Student: What surface does this antibody Fv cover on its target, bacterial D-alanine--poly(phosphoribitol) ligase subunit 2?

The target is: MIDEKVLREKLRAYICKELIRDARYPLTDSEGVITGGLMDSFALAELAVYIEKEFGVYVPDADLTVGKMDTLDQMVARVMRE

The starting binder is: VH: QVQLQESGPGLVKPSETLSLTCTVSGFSVGGYIWHWVRQAPGKGLEWLGVIFPNGYTKYNTPFTSRLTISVDTSKNQFSLKLSSVTAADTAVYYCARGLVYILIHWGQGTLVTVSS VL: EIVLTQSPDFQSVTPKEKVTITCRASQSVSKYLHWYQQKPDQSPKLLIKHASTLLSGIPSRFSGSGSGTDFTLTINSLEAEDAATYYCQQTYDFPTTFGQGTKLEIK

Predicted starting complex, target first:
Amino acid sequence: MIDEKVLREKLRAYICKELIRDARYPLTDSEGVITGGLMDSFALAELAVYIEKEFGVYVPDADLTVGKMDTLDQMVARVMRE
Amino acid sequence: QVQLQESGPGLVKPSETLSLTCTVSGFSVGGYIWHWVRQAPGKGLEWLGVIFPNGYTKYNTPFTSRLTISVDTSKNQFSLKLSSVTAADTAVYYCARGLVYILIHWGQGTLVTVSS
Amino acid sequence: EIVLTQSPDFQSVTPKEKVTITCRASQSVSKYLHWYQQKPDQSPKLLIKHASTLLSGIPSRFSGSGSGTDFTLTINSLEAEDAATYYCQQTYDFPTTFGQGTKLEIK
Repeated sequence: MIDEKVLREKLRAYICKELIRDARYPLTDSEGVITGGLMDSFALAELAVYIEKEFGVYVPDADLTVGKMDTLDQMVARVMRE
Repeated sequence: QVQLQESGPGLVKPSETLSLTCTVSGFSVGGYIWHWVRQAPGKGLEWLGVIFPNGYTKYNTPFTSRLTISVDTSKNQFSLKLSSVTAADTAVYYCARGLVYILIHWGQGTLVTVSS
Repeated sequence: EIVLTQSPDFQSVTPKEKVTITCRASQSVSKYLHWYQQKPDQSPKLLIKHASTLLSGIPSRFSGSGSGTDFTLTINSLEAEDAATYYCQQTYDFPTTFGQGTKLEIK
């Protein structure tokens, strides 16, 4: 069972360090990561790989969209649905 | 169509503050990520710093005590202040829009000479 | 900080030839390596991001390859307007840094 707080903070750290390439960036829960210019849509594929390896949750290609995965809140909700 | 135009004094005396403004058209300045980069005559590119929409700033290590980047949303501008300049600060200064740290749109550049 | 070393510093080339410019990083930068073109008296222009992704509006004769420490910019049939200085940039680690540049001239 995934702890939502742990999931959220691991995703935040991964996105900032590995995808944005700025570990100290103060990423909020609701800011648009793709629509806000912090990463491009190809970074979603890398995020999906991380999620599967770290949490055992498979995110289908159909869910790798700006409309479904643009904020930390959306990402957490998608992973917790499993 | 993003257009960026640097402006400011072309000549600054040593020990004074270099102050430049980048006027942004086509985008709201408050919604995007903005950088300053410089290029000394005949030399390569040197990244100076960045400002994010939420006010987060990051400056290259040699400049952390001298550099300030700020945004003025009412004028759709962002700016650079570099204090205590020397001849080593003579360069063409560019403003740029970032995809985070990738510089996707550049201003035309403005030469600033530091001379007594 | 991560040092990027470009090779060659200067190259005089004949139109229609294939040109290869290299960029070597002092440590792995994964795919976070980007290429810029700067024509004389102009600002730099982004050509390629993430090692190999060509920007919209950039001619298809430009391509990029590599990962980790060794990267290549290729111009597959050089044109006269390609005379410029080319810079690589890494965004893998703070601070972002540029290579020293490679100047191309047309014979």

Tutor: It covers a patch of loops and adjoining helices, including target R21, D22, Y25, L38 and D40. Numbering is sequential along each chain. Every structure and outcome here is a model's prediction, plausible but untested by experiment. Each variant is compared with its parent, the best design so far.

Student: Heavy-chain I33, in CDR-H1, grazes target G36, G37 and L38. Is I33Y positive, negative or null for affinity?

Tutor: Strongly negative, the model predicts. No reliable binding pose emerges, perhaps because the ring cannot fit so close to the target backbone.

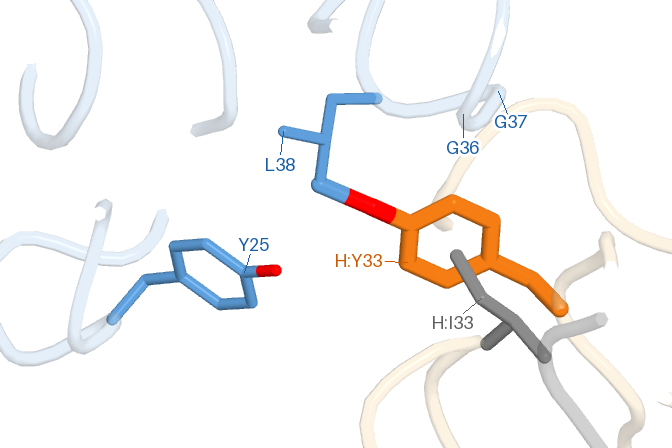
Heavy-chain I33Y near target Y25, G36, G37 and L38, with the old side chain gray, the new one orange and the target blue. These views use one predicted model apiece and draw its polar contacts as dashes; the discussion ignores those that don't recur across predictions.

Student: Heavy-chain V100, in CDR-H3, rests against target L38. Does V100Y bind more tightly than the parent?

Tutor: No, predicted binding is far weaker. The model cannot place this variant with confidence; tyrosine is probably too large here.

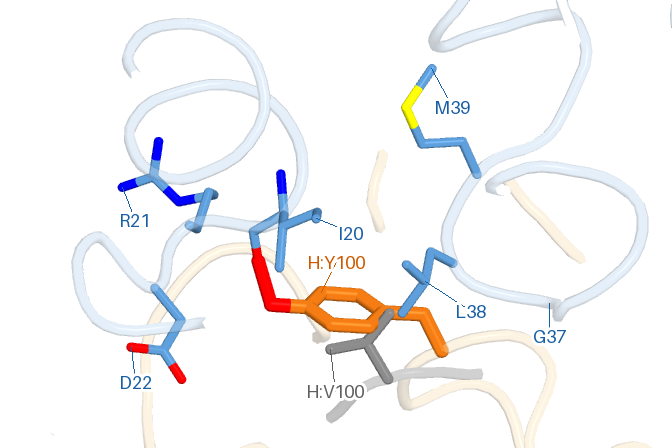
Heavy-chain V100Y near target I20, R21, L38 and M39.

Student: Light-chain H50, in CDR-L2, brushes target D40. What does H50K do to complex formation?

Tutor: It is predicted to have little effect, so histidine stays. Despite its complementary charge, lysine finds no lasting contact with D40.

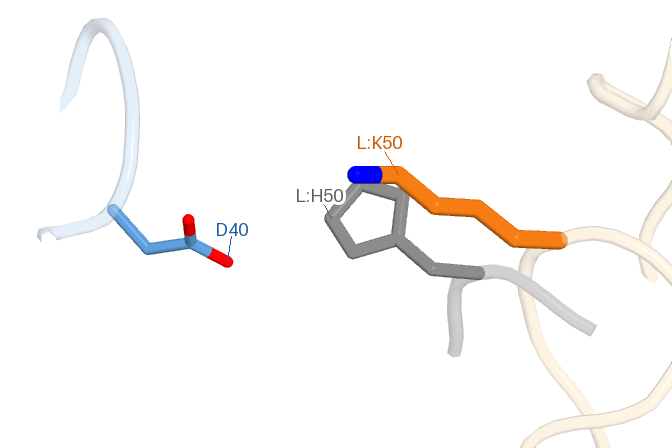
Light-chain H50K beside target D40.

Student: Heavy-chain G30, in CDR-H1, has no stable target contact. Is G30S an upgrade or a downgrade?

Tutor: Neither, by prediction. Serine makes no stable contact either. Elsewhere, heavy-chain L99 meets target D40 and light-chain H50 meets target F42, while heavy-chain Y101 loses its packing against target D22.

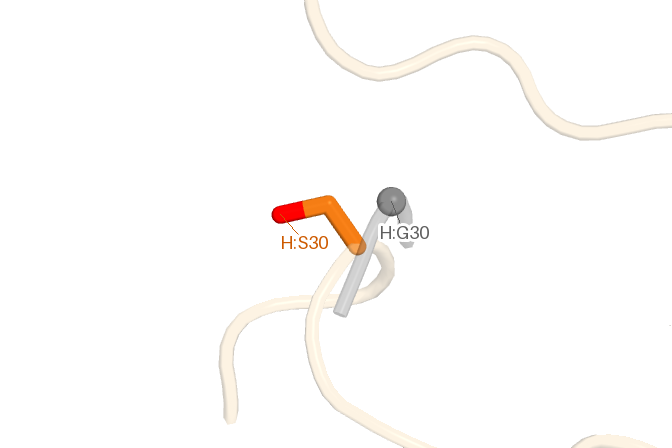
Heavy-chain G30S, with no target residue close enough to draw.

Student: Heavy-chain Y56, in CDR-H2, hydrogen-bonds to target D22 and lies against D22, Y25 and P26. Does Y56L leave binding intact?

Tutor: No, it severely impairs modelled binding, leaving no trustworthy pose. Leucine lacks both the hydroxyl and the flat ring, and either loss could matter.

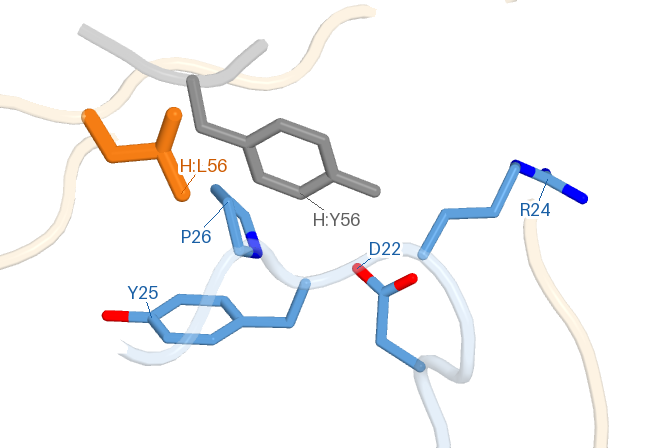
Heavy-chain Y56L near target D22, R24, Y25 and P26.

Student: Back to heavy-chain V100, against target L38. How would you rate V100N for affinity?

Tutor: Positive, by prediction, and it becomes the parent. Asparagine hydrogen-bonds to the backbone of target L19 and I20 and touches R21, so its compact amide probably satisfies exposed backbone groups. Heavy-chain I33 and N54 gain packing against target L38 and Y25 respectively, while light-chain Y92 loses its packing with target R21.

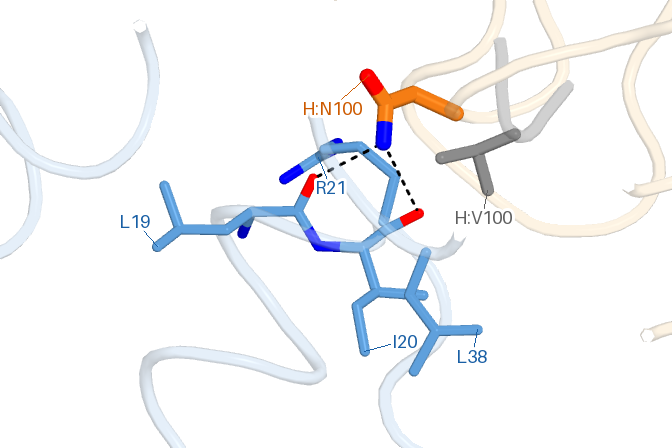
Heavy-chain V100N near target L19, I20, R21 and L38, with the old binder overlaid on the new pose.

Student: Light-chain Y32, in CDR-L1, leans on target R21. Does Y32E bind more tightly than the parent?

Tutor: Yes, it is predicted to, and it is carried forward. Glutamate has no steady target contact, so the benefit may be indirect. Heavy-chain I33 and L99 now meet target G37, and L99 also meets D40. Heavy-chain N54 loses its packing with target Y25, and heavy-chain N100 loses its L19 hydrogen bond and R21 contact.

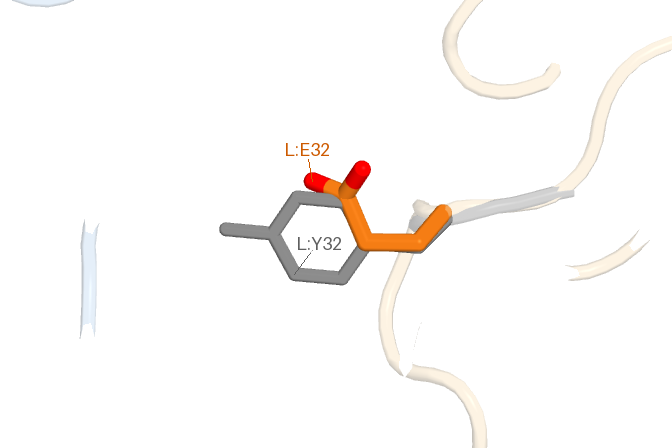
Light-chain Y32E, with the old binder overlaid on the new pose and no target residue close enough to draw.

Student: Light-chain K31, in CDR-L1, pairs with target E46 in the starting design but has no steady partner in this parent. What do you predict for K31L?

Tutor: Complex formation should be about the same, so lysine stays. Leucine does not engage the target either.

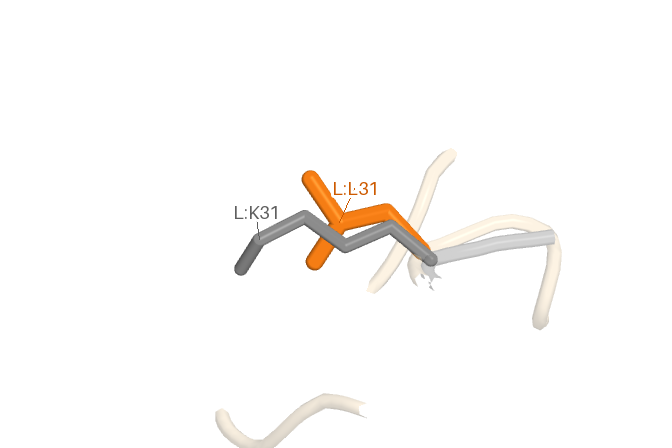
Light-chain K31L, with no target residue within drawing range.

Student: Heavy-chain N100 now hydrogen-bonds to the backbone of target I20 and L38, touches L38, and shares a backbone-to-backbone hydrogen bond with G37. Is N100L an upgrade or a downgrade?

Tutor: A predicted upgrade, and the new parent. Leucine keeps the G37 bond and nestles against I20, while light-chain H50 gains a hydrogen bond to target D40 and packing with F42. Leucine and asparagine both extend further than valine without tyrosine's bulk, and leucine's nonpolar tip probably suits I20 better.

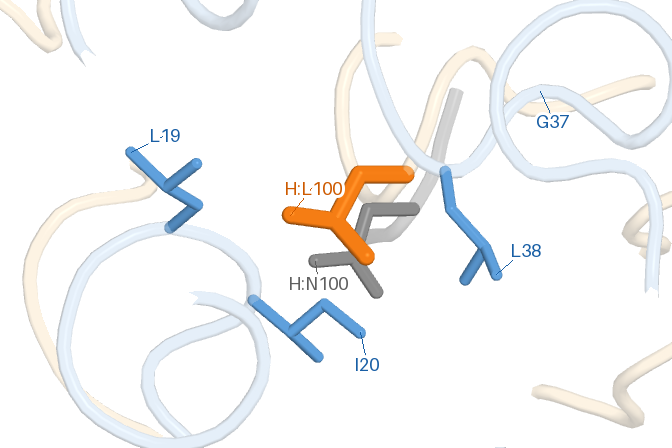
Heavy-chain N100L near target L19, I20, G37 and L38.

Student: Heavy-chain N54, in CDR-H2, hydrogen-bonds to target Y25 and the backbone of P26. Does N54F leave binding intact?

Tutor: No, it impairs predicted binding. Phenylalanine lies against target E31 instead, and light-chain K49 and H50 lose their polar links to target D40. A nonpolar ring beside an acid seems a poor trade for hydrogen bonds.

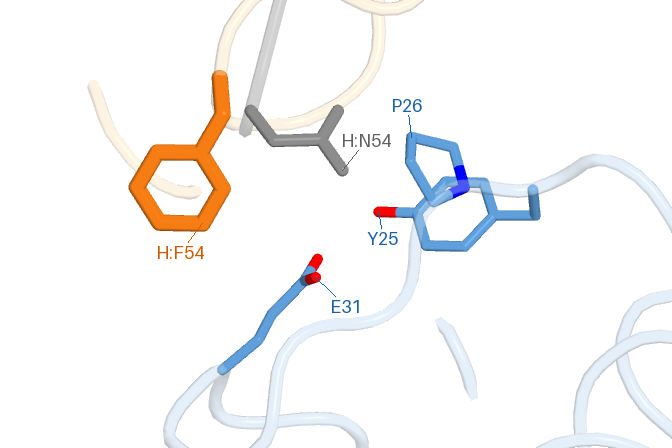
Heavy-chain N54F near target Y25, P26 and E31.

Student: Light-chain Y92, in CDR-L3, lies against target R21 and hydrogen-bonds to it through both backbone and side chain. Is Y92F positive, negative or null?

Tutor: Null for predicted affinity, so tyrosine stays. Phenylalanine keeps the packing without the hydrogen bonds, suggesting that they add little.

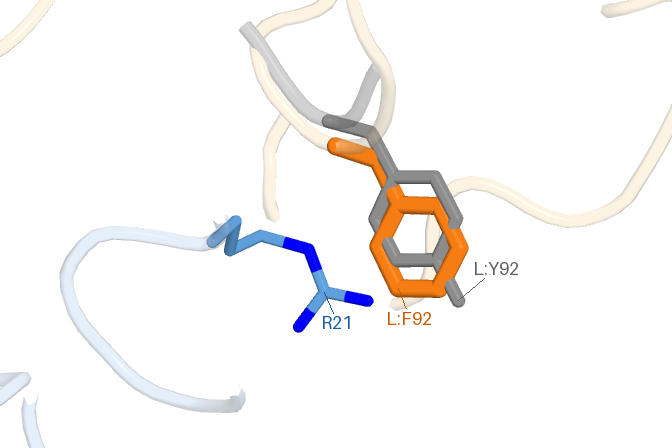
Light-chain Y92F beside target R21.

Student: Light-chain E32 now just skims target F42. Does the reversal, E32Y, bind more tightly than the parent?

Tutor: Yes, in the model, and it becomes the parent. Tyrosine contacts target R21 and F42, and light-chain K31 also reaches F42, though light-chain H50 loses its hydrogen bond to target D40. Glutamate is preferred alongside heavy-chain N100 and tyrosine alongside L100, so position 100 may alter how the light chain sits.

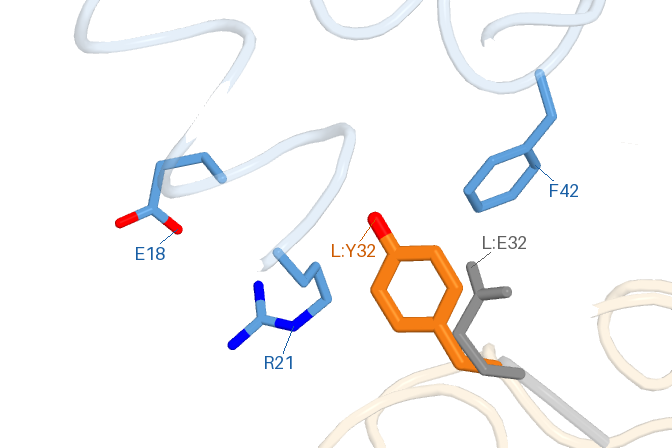
Light-chain E32Y near target E18, R21 and F42.

Student: Light-chain T91, in CDR-L3, makes glancing contact with target R21. How does T91D affect complex formation?

Tutor: Hardly at all, the model suggests, so threonine stays. Aspartate gains a salt bridge and a backbone hydrogen bond to R21, but light-chain Y92 loses its packing there. That loss, and the cost of stripping water from a charge, may cancel the gain.

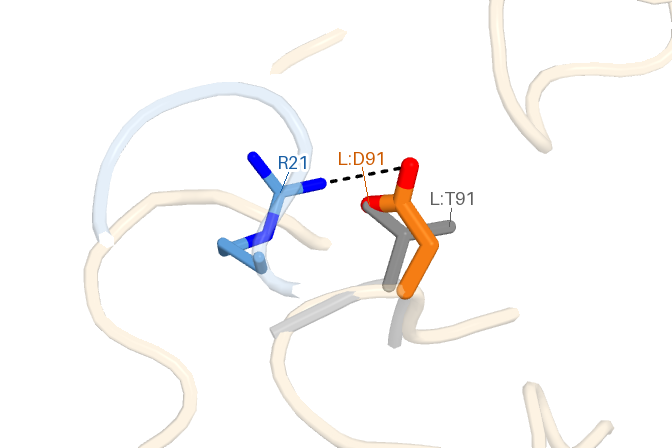
Light-chain T91D beside target R21.

Student: Heavy-chain Y32, in CDR-H1, lightly touches target T35 and G36. Is Y32N an upgrade or a downgrade?

Tutor: A sideways move, as computed, and it is not kept. Asparagine holds no contact, so the ring's light touch probably contributes little.

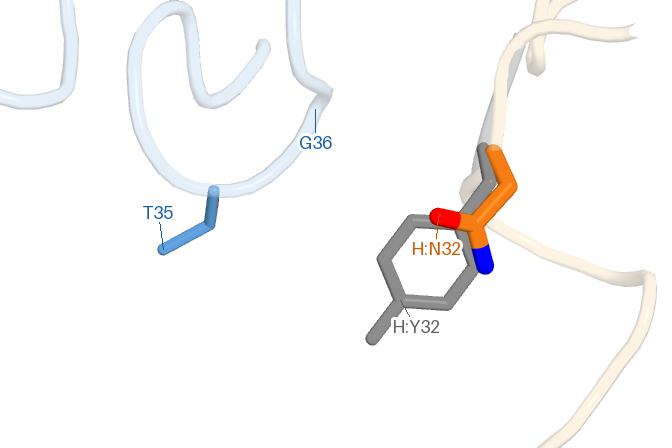
Heavy-chain Y32N near target T35 and G36.

Student: Heavy-chain G98, in CDR-H3, grazes target G37. Does binding survive G98D?

Tutor: It is predicted to suffer badly, with no convincing pose. There may be no room for a charged side chain, or the loop may need glycine's flexibility.

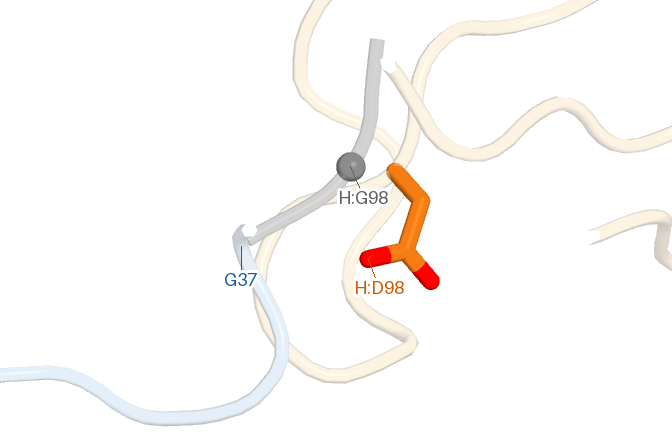
Heavy-chain G98D beside target G37.

Student: Heavy-chain N54 still hydrogen-bonds to target Y25. How does N54W rate?

Tutor: Strongly negative for expected affinity. Tryptophan loses that bond and only brushes target E31. As with phenylalanine, a bulky ring seems unable to replace the small amide.

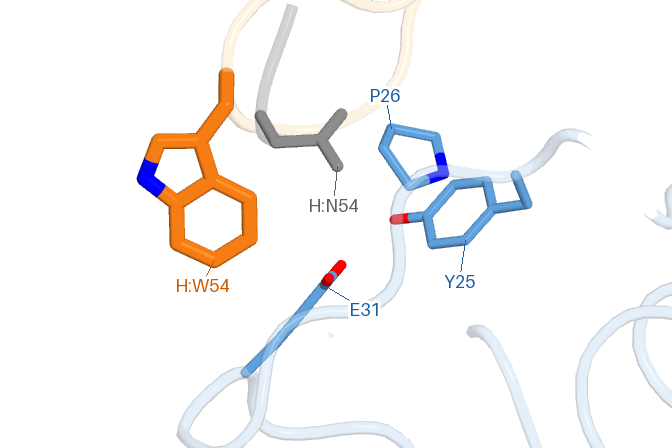
Heavy-chain N54W near target Y25, P26 and E31.

Student: Heavy-chain L99, in CDR-H3, sits against target G37 and D40. Does L99Y bind more tightly?

Tutor: No, computed binding is far weaker. Tyrosine spreads across target G37, L38, M39 and D40, heavy-chain L100 gains contact with L38, and light-chain Y32 hydrogen-bonds to the target E18 backbone. However, heavy-chain I33 loses its packing with G37 and L38, and L100 loses its backbone bond to G37. The ring probably wedges this close fit apart.

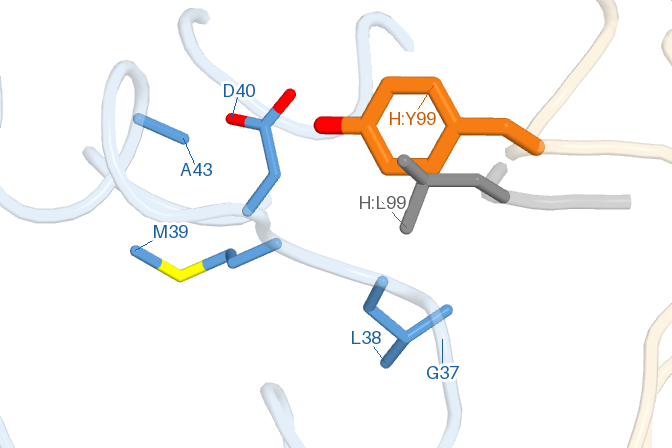
Heavy-chain L99Y near target G37, L38, M39 and D40.

Student: Which design comes out best overall?

Tutor: The parent that follows light-chain E32Y, which has a confidently modelled interface and is predicted to bind far better than the start. With light-chain Y32 restored, its only net mutation is heavy-chain V100L.

Its sequence is: VH: QVQLQESGPGLVKPSETLSLTCTVSGFSVGGYIWHWVRQAPGKGLEWLGVIFPNGYTKYNTPFTSRLTISVDTSKNQFSLKLSSVTAADTAVYYCARGLLYILIHWGQGTLVTVSS VL: EIVLTQSPDFQSVTPKEKVTITCRASQSVSKYLHWYQQKPDQSPKLLIKHASTLLSGIPSRFSGSGSGTDFTLTINSLEAEDAATYYCQQTYDFPTTFGQGTKLEIK

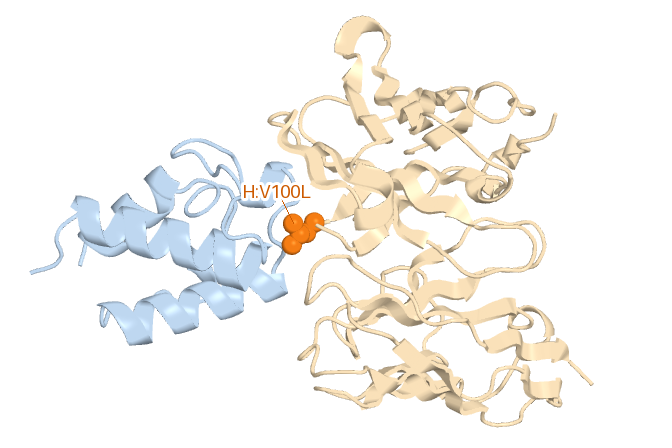
The final complex, with the target pale blue, the binder pale orange and the heavy-chain V100L side chain as orange spheres.

Student: So what does this target want from a binder?

Tutor: The predictions favor a close fit around target I20, G37 and L38, made by medium-sized aliphatic side chains at heavy-chain I33, L99 and L100, with G98 beside them and a backbone hydrogen bond from L100. Around target D22 and Y25, they favor tyrosine at heavy-chain 56 and a small hydrogen-bonding amide at 54. Heavy-chain F52 adds packing and K58 a salt bridge, though no variant tests either.

On the light chain, they favor aromatic rings at 92, against target R21, and at 32, against R21 and F42, the latter when heavy-chain L100 is present. Light-chain K49, also untested, pairs with target D40.

They argue against large rings at heavy-chain 33, 54, 99 and 100, aspartate at 98 and leucine at 56. Adding a complementary charge at light-chain 50 or 91 brings no predicted gain.